# Nanobody design against ribosomal protein uL22

The target was the bacterial large ribosomal subunit protein uL22.

Target sequence: MEAKAIEKYIRISPRKVKYVIDIVKKKPVEEAIGILSLTPNRAAVYVKKAIQSASANATENFKEYKVAEDDLVIKEIYVNEGPTLKRFKPRARGRADRVLKRTSHITVLVSDENKKNLVKKGKKSNVKNKQSKKEAKV

Starting nanobody, numbered sequentially along the chain: QVQLQESGGGLVQAGGSLRLSCAASGSSFGKFMFGWYRQAPGKQRELVAVIGKRSAVYADSVKGRFTISRDNAKNTVYLQMDSLRPEDTAVYYCNAQHFINAGLNYWGQGTQVTVSS

Structure prediction before any mutation:
């Protein structure tokens, strides 16, 4: 089960956002939020909000399954370039400063796959190869 | 709405220990992540530790010395502070942040921790 959120028109460059999302890729949502709370930049604030929005969508979309927020994992997170905003700031001295602001769109996909993945991880390595142990018997 | 009340601050010698408590009342305790922040005189407030339902994350400056915990039955969050140093002197604030709604963010009044050399 998956849910998505897109935070559009974030007034932070895609490059700055990319640094932050690389820290939290594929992590549990709860851990990612904690890490981003310790990251003291503006991009971390928006990345955290995007993750929270996707998590809210998951809990709302799957109420019947009672998906807990702490069961969610970040399946995908990426940033795309948004439009560049051009703005003139009026000034008291009759000057207008030209301001160019790059924007980003942050996409987050969260899933409760962690339950299945944990079960598969716990069972996959317990099969012993009997052939590698037999050579001494003969 | 959530009300937070810190306690357990005080004066302690370097190398000593303190345990801070944060009693939460109001809305659902289980829907919040909780953090401890601190602010020393003339410095900006900094996050020390944060705890969700299953995980905790710590600032590097306190890792290995401080332990955050929560008791869901008592609606209380703790910060066990060991091996205290004078630079840990600050006002410590409890924070509750809703897991998915960033607009729901609450603060306690703060408790003073003073570590003498």
């Amino acid at each position: 089960m998956e849910a998505k959120a897109i935070e559009k028109y974030i007034r932070i460059s895609p490059r700055k956002v990319k640094y932050v999302i690389d820290i939290v890729k594929k992590k549990p949502v709860e851990e990612a939020i904690g890490i981003l709370s310790l990251t003291p930049n503006r991009a971390a604030v928006y990345v955290k909000k995007a993750i929270q929005s996707a998590s809210a969508n998951a809990t709302e979309n799957f109420k019947e399954y009672k998906v807990a927020e702490d069961d969610l994992v970040i399946k995908e997170i990426y940033v795309n370039e948004g439009p560049t905003l051009k703005r003139f700031k009026p000034r008291a001295r009759g000057r207008a400063d030209r301001v160019l602001k790059r924007t980003s769109h942050i996409t987050v996909l969260v899933s409760d796959e962690n339950k299945k993945n944990l079960v598969k991880k716990g069972k996959k390595s317990n099969v012993k190869n009997k052939q590698s142990k037999k050579e001494a018997k003969v | 709405q959530v009300q937070l009340q810190e306690s357990g601050g005080g004066l302690v010698q370097a190398g000593g220990s303190l345990r801070l408590s944060c009693a939460a009342s109001g809305s659902s305790f289980g829907k919040f992540m909780f953090g401890w922040y601190r602010q020393a005189p003339g410095k900006q407030r900094e996050l020390v530790a944060v705890i969700g339902k299953r995980s905790a994350v710590y600032a590097d400056s306190v890792k290995g010395r401080f332990t955050i915990s929560r008791d869901n039955a008592k609606n209380t969050v703790y910060l066990q502070m060991d091996s205290l140093r004078p630079e840990d002197t600050a006002v410590y604030y409890c924070n509750a942040q809703h897991f998915i709604n960033a607009g729901l963010n609450y603060w306690g009044q703060g408790t003073q921790v003073t570590v003498s050399s």

All structures and binding outcomes here were predicted by computer, and none was measured.

## CDR1 and CDR2 near target E30

Trial 1 changed V to L at position 50, G to W at 52 and S to H at 55, all in CDR2, and ranked far lower than the start. Binder V50 had rested against target G34, binder G52 had grazed target E30, and binder S55 had hydrogen-bonded to E30. The variant could not be placed reliably, perhaps because these larger side chains together crowded the target helix.

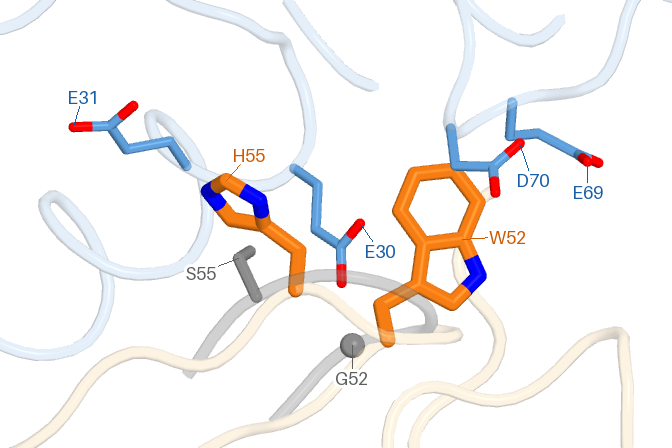
The changes S to H at 55 and G to W at 52 near target E30, E31, E69 and D70, with old side chains gray, new ones orange and target residues blue. Each close-up shows one of several predicted models, with close polar atoms joined by dashes; the discussion ignores those that don't recur across predictions.

Trial 2 combined M to K at position 33, K to R at 53 and A to H at 102. It ranked far below the start, and its binding position was uncertain. Binder M33 in CDR1 had lain against target I33, where a charged lysine may be a poor partner. Binder K53's contacts with target E30 and D70, or binder A102's approach to target Q52, could also have suffered.

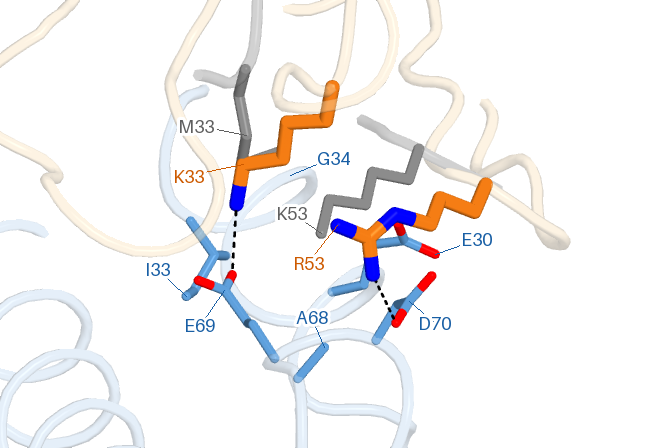
K to R at 53 and M to K at 33, with target E30, I33, G34, E69 and D70.

In trial 3, R to I at position 54 in CDR2 ranked higher and became the working design. The arginine had formed salt bridges with target D70 and D71. Isoleucine gave these up, kept the backbone hydrogen bond to target E30, and nestled against both E30 and D70. Exposed salt bridges compete with water, so snug nonpolar contact may have compensated for them.

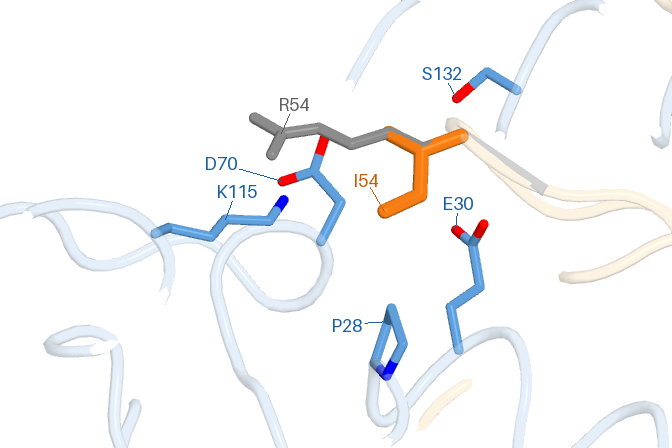
R to I at 54 near target P28, E30 and D70, with the old binder laid onto the new pose.

## CDR3 and CDR2 across the target helices

Trial 4 changed K to N at position 53, Q to E at 97 and I to V at 100. The result ranked far higher, and all three changes entered the working design. In CDR3, binder Q97 had only brushed the target, whereas E97 formed a salt bridge with target K48 and a hydrogen bond with Q52. Binder V100 lay against target S55 and A56, where I100 had met A56 and E69, and binder N53 kept the lysine's contacts. The new charge pair was the likeliest source of the gain, though it was not tested alone.

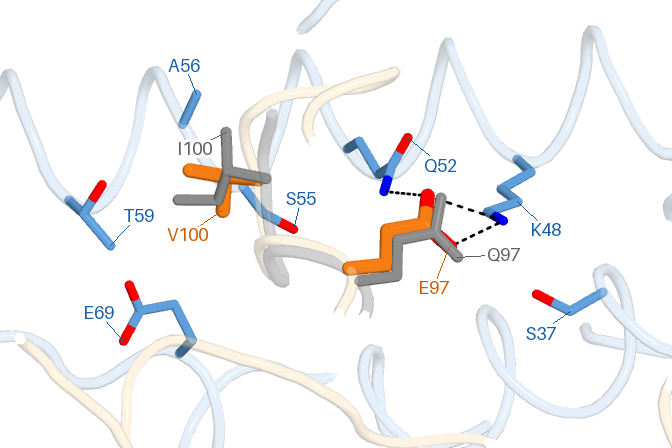
I to V at 100 and Q to E at 97, with target K48, Q52, S55, A56 and E69.

With V to I at position 57, E to I at 97 and V to L at 100, trial 5 ranked far lower than the working design. Binder I57 added target E31 to its contacts with G34, I35 and L38, and binder L100 reached target E69. However, binder I97 could not replace the polar bonds to target K48 and Q52, and binder F99 lost contact with target V29 and I33. Those losses probably outweighed the additions.

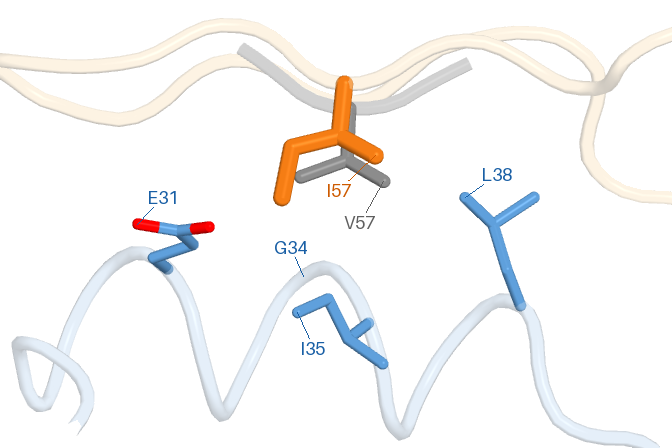
V to I at 57, with target E31, G34, I35 and L38.

Trial 6 made N to Q at position 53, S to L at 55 and E to V at 97. It ranked much lower and yielded no dependable arrangement of the complex. Leucine lacks the hydroxyl that binder S55 offered target E30, and valine cannot pair with target K48. Either loss might have mattered, as might the longer amide beside target D70.

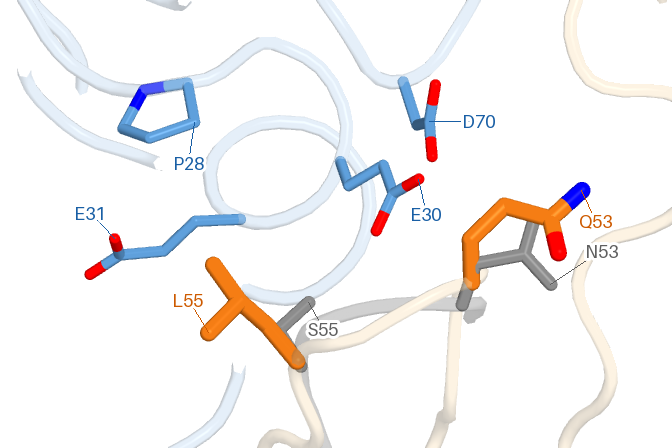
S to L at 55 and N to Q at 53, with target P28, E30, E31 and D70.

For trial 7, N to H at position 53, Y to A at 58 and H to R at 98 gave a lower rank. Binder H53 kept the asparagine's contacts, and position 58 stayed marginal. Binder R98 formed a salt bridge with target E69, but the pose shifted, binder K31 lost its own bridge to E69, and binder I54 left target D70. The arginine seemed to take over an existing interaction without adding one.

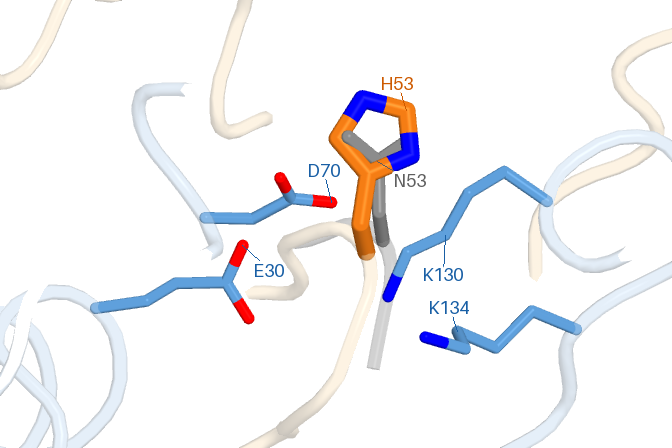
N to H at 53 near target E30 and D70, with the old binder laid onto the new pose.

Trial 8 reversed an earlier change with I to R at position 54 and ranked about level, so isoleucine stayed. Arginine bridged to target D71 and kept the backbone bond to E30, while losing the closer side-chain contact with E30. Isoleucine's advantage in trial 3 therefore appeared to depend on the surrounding residues.

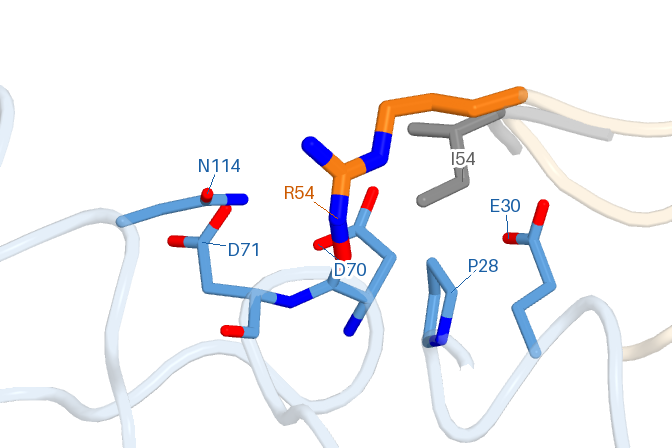
I to R at 54, with target P28, E30, D70 and D71.

## Around target I33, Q52 and E31

Trial 9, with K to V at position 31, S to R at 55 and F to I at 99, ranked lower. Binder V31 could not sustain the salt bridge to target E69. The ring of binder F99 had covered target V29, E30, I33 and E69, of which isoleucine reached only E69. Binder R55 found target P28 and the backbone of D70 but lost the serine's side-chain bond to E30. Any of these losses could have contributed.

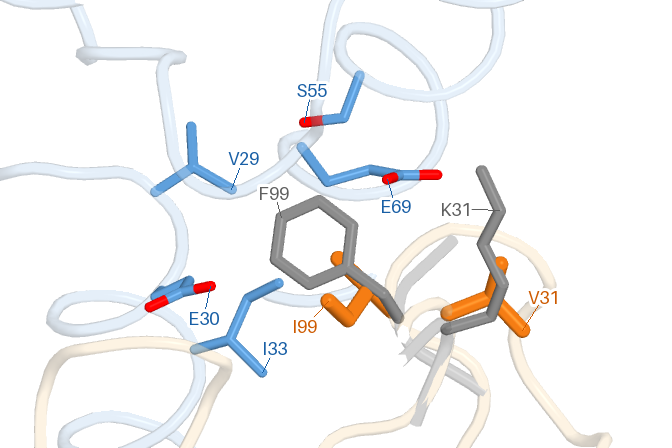
F to I at 99 and K to V at 31, with target V29, E30, I33 and E69.

The single change in trial 10, M to Y at position 33, ranked far lower. Binder M33 had fitted against target E30 and I33, and tyrosine retained only I33. That modest difference did not explain so large a fall, though a rigid ring may fit poorly where a flexible chain can adapt.

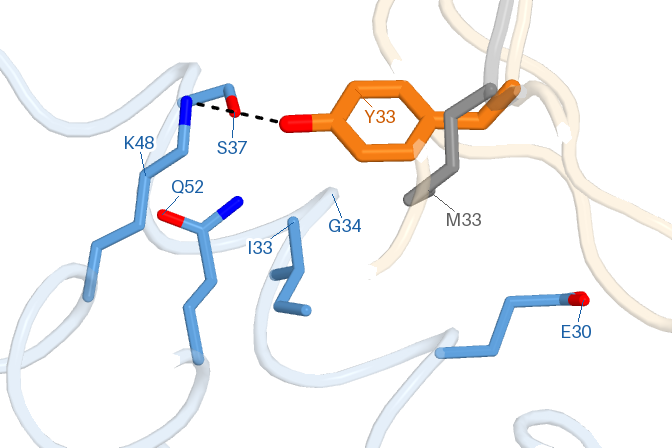
M to Y at 33, with target E30, I33, G34 and S37.

In trial 11, A to N at position 102 left the rank essentially unchanged and was not kept. Asparagine made fuller contact with target Q52 than alanine had, but formed no hydrogen bond, which may explain the lack of benefit.

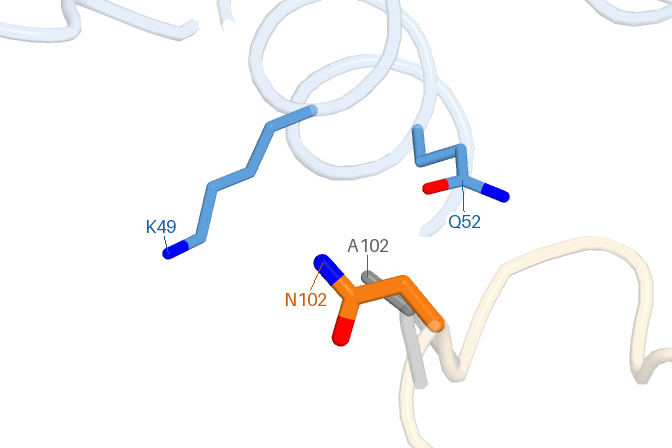
A to N at 102, with target K49 and Q52.

Trial 12 tried S to T at position 55 and ranked about the same, so serine remained. Threonine preserved the hydroxyl and the hydrogen bonds to target E30. It also leaned against E30 as binder I54 stopped doing so, apparently an even exchange.

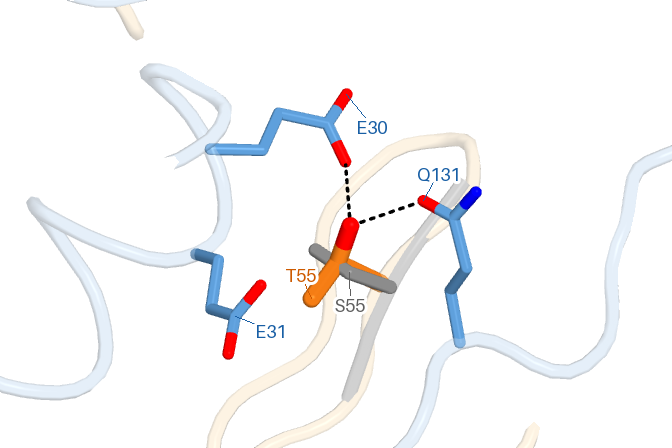
S to T at 55 near target E30 and E31, with the old binder laid onto the new pose.

## The CDR3 loop and the flank of CDR2

Trial 13 brought together V to L at position 57, V to P at 100 and N to Y at 101. It ranked higher and became the working design. Binder N101 had made no lasting contact, but Y101 lay against target A56 and hydrogen-bonded to E60. Binder P100 kept target S55 and A56, added E69, and may have stiffened the loop. Binder L57 exchanged target L38 for E31, and binder N53 gained a hydrogen bond to target D70. The tyrosine plausibly helped by extending the interface, but its share could not be separated.

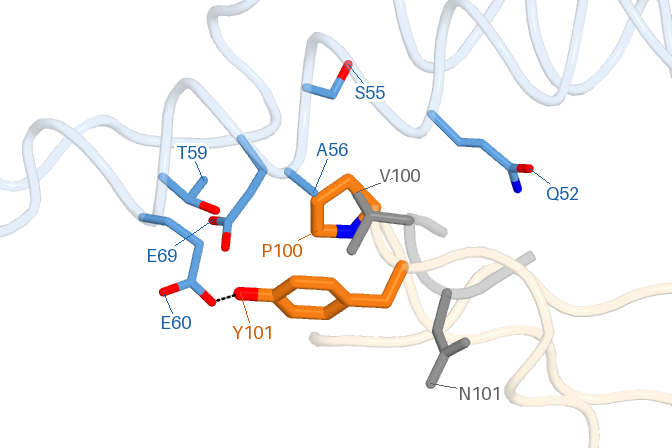
V to P at 100 and N to Y at 101, with target S55, A56, E60 and E69.

After A to V at position 59, P to Y at 100 and Y to V at 101, trial 14 ranked far lower. Binder Y100 reached target V29 and L72 and bonded to the backbone of E69 and D70. Yet the pose moved, binder N53 let go of target D70, and binder V101 lost target A56 and E60. Position 59 remained peripheral. The bulky ring at 100 may have made its contacts by displacing the rest of the binder.

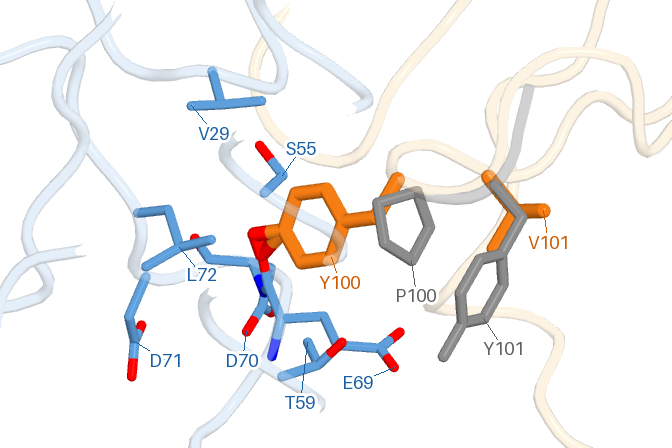
P to Y at 100 and Y to V at 101, with target V29, S55, E69, D70 and L72.

Trial 15 combined I to R at position 54, S to T at 55 and F to L at 99. It ranked roughly even and was set aside. Binder R54 again bridged to target D71, and binder T55 held the bonds to target E30. Binder L99 covered less than phenylalanine but kept target I33 and made a backbone bond to Q52. Since the isoleucine in trial 9 had lost I33, that contact may matter more than aromaticity.

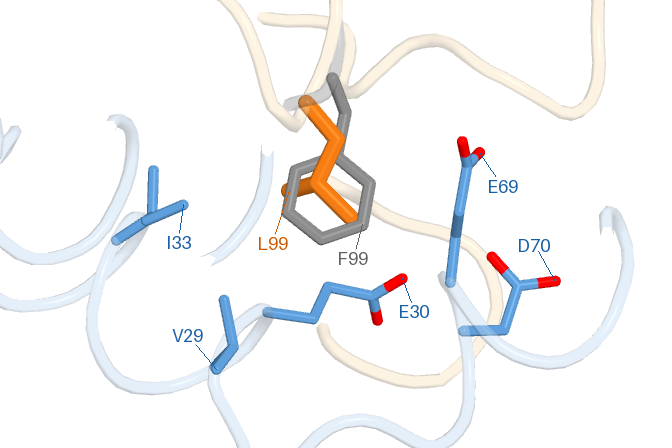
F to L at 99, with target V29, E30, I33 and E69.

A lower rank followed A to K at position 59, E to G at 97 and Y to R at 101 in trial 16. Glycine removed the bonds to target K48 and Q52. Binder R101 only skimmed target A56 and did not pair with E60, despite its opposite charge. Binder K59 stayed at the margin, while binder K31 and N53 lost their bonds to target E69 and D70. This loss of polar links probably accounted for the decline.

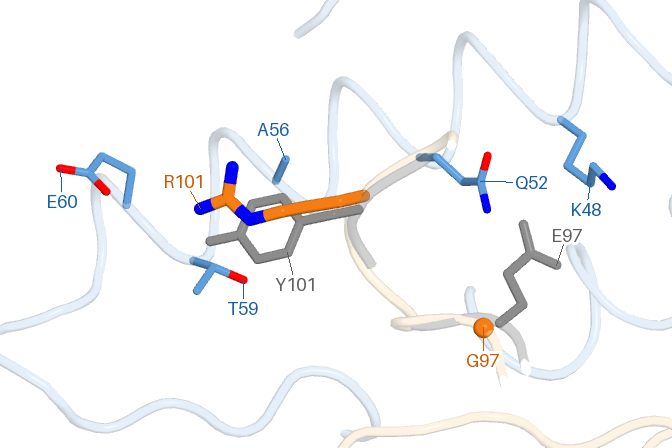
Y to R at 101 and E to G at 97, with target K48, Q52, A56 and E60.

Trial 17 changed S to R at position 28, V to Y at 50 and Y to A at 101, and ranked lower. Position 28 engaged the target in neither form. Binder Y50 stayed on target G34 and added a hydrogen bond to the backbone of E30, but binder A101 no longer reached target A56 or E60. Binder N53 and F99 also lost some contact, so the new bond was apparently too little compensation.

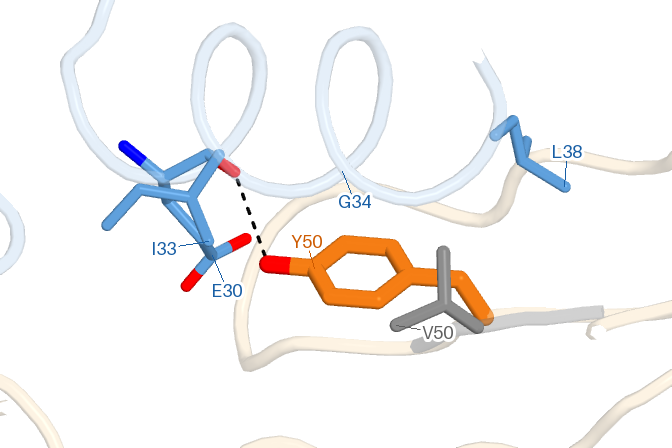
V to Y at 50, with target E30, I33, G34 and L38.

In trial 18, Y to Q at position 58 made no real difference to the rank, and tyrosine was retained. Both residues merely grazed target L38, and neighboring binder L57 traded target E31 for L38, consistent with a tolerant edge of the interface.

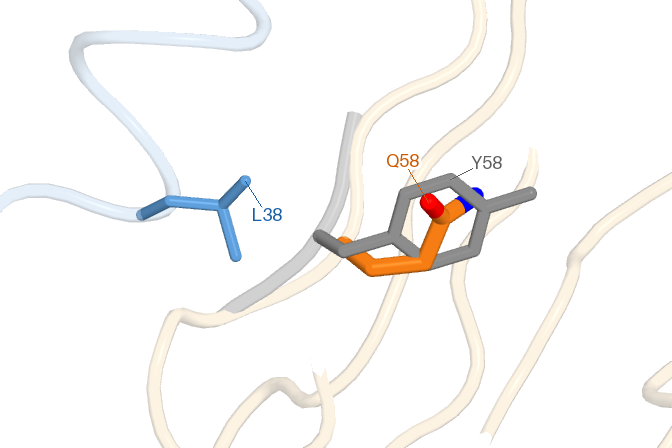
Y to Q at 58, with target L38.

## The interface as a whole

The best design came from trial 13. It ranked far higher than the start, had a confidently predicted interface, and carried the changes to N53, I54, L57, E97, P100 and Y101.

Final sequence: QVQLQESGGGLVQAGGSLRLSCAASGSSFGKFMFGWYRQAPGKQRELVAVIGNISALYADSVKGRFTISRDNAKNTVYLQMDSLRPEDTAVYYCNAEHFPYAGLNYWGQGTQVTVSS

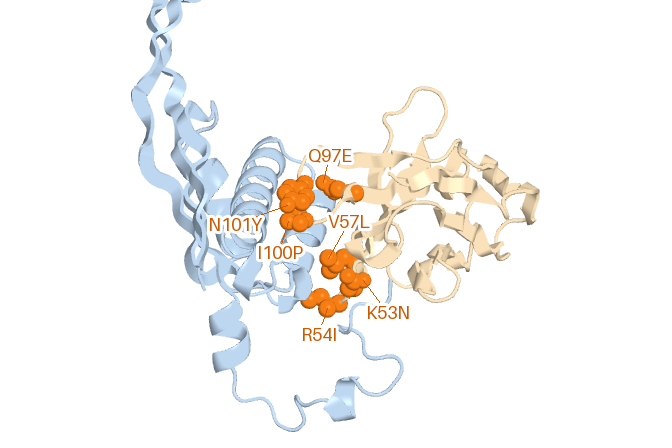
The whole final complex, with the target pale blue, the binder pale orange and side chains that differ from the start as orange spheres.

The predictions favor a binder whose CDR2 backbone at positions 53 to 55 hydrogen-bonds to target E30, with a small hydroxyl side chain, serine or threonine, at 55. Asparagine at 53 suits target D70, while 54 accepts isoleucine or arginine. Against the target helix bearing I33, G34, I35 and L38, they favor nonpolar binder residues: flexible M33, framework L47, compact V50, valine or leucine at 57, and phenylalanine or perhaps leucine at 99.

Elsewhere, the favored binder has glutamate at 97 for target K48 and Q52, lysine at 31 for target E69, a compact residue such as proline at 100, and tyrosine at 101 spanning target A56 and E60. Most of these preferences rest on grouped changes, while single changes at binder positions 58 and 102 mattered little.

The clearest thing to avoid is tyrosine at binder position 33. The predictions also disfavored designs that removed the acid at 97 or the ring at 101, enlarged several CDR2 residues at once, or added a large side chain whose new contacts came at the expense of established ones.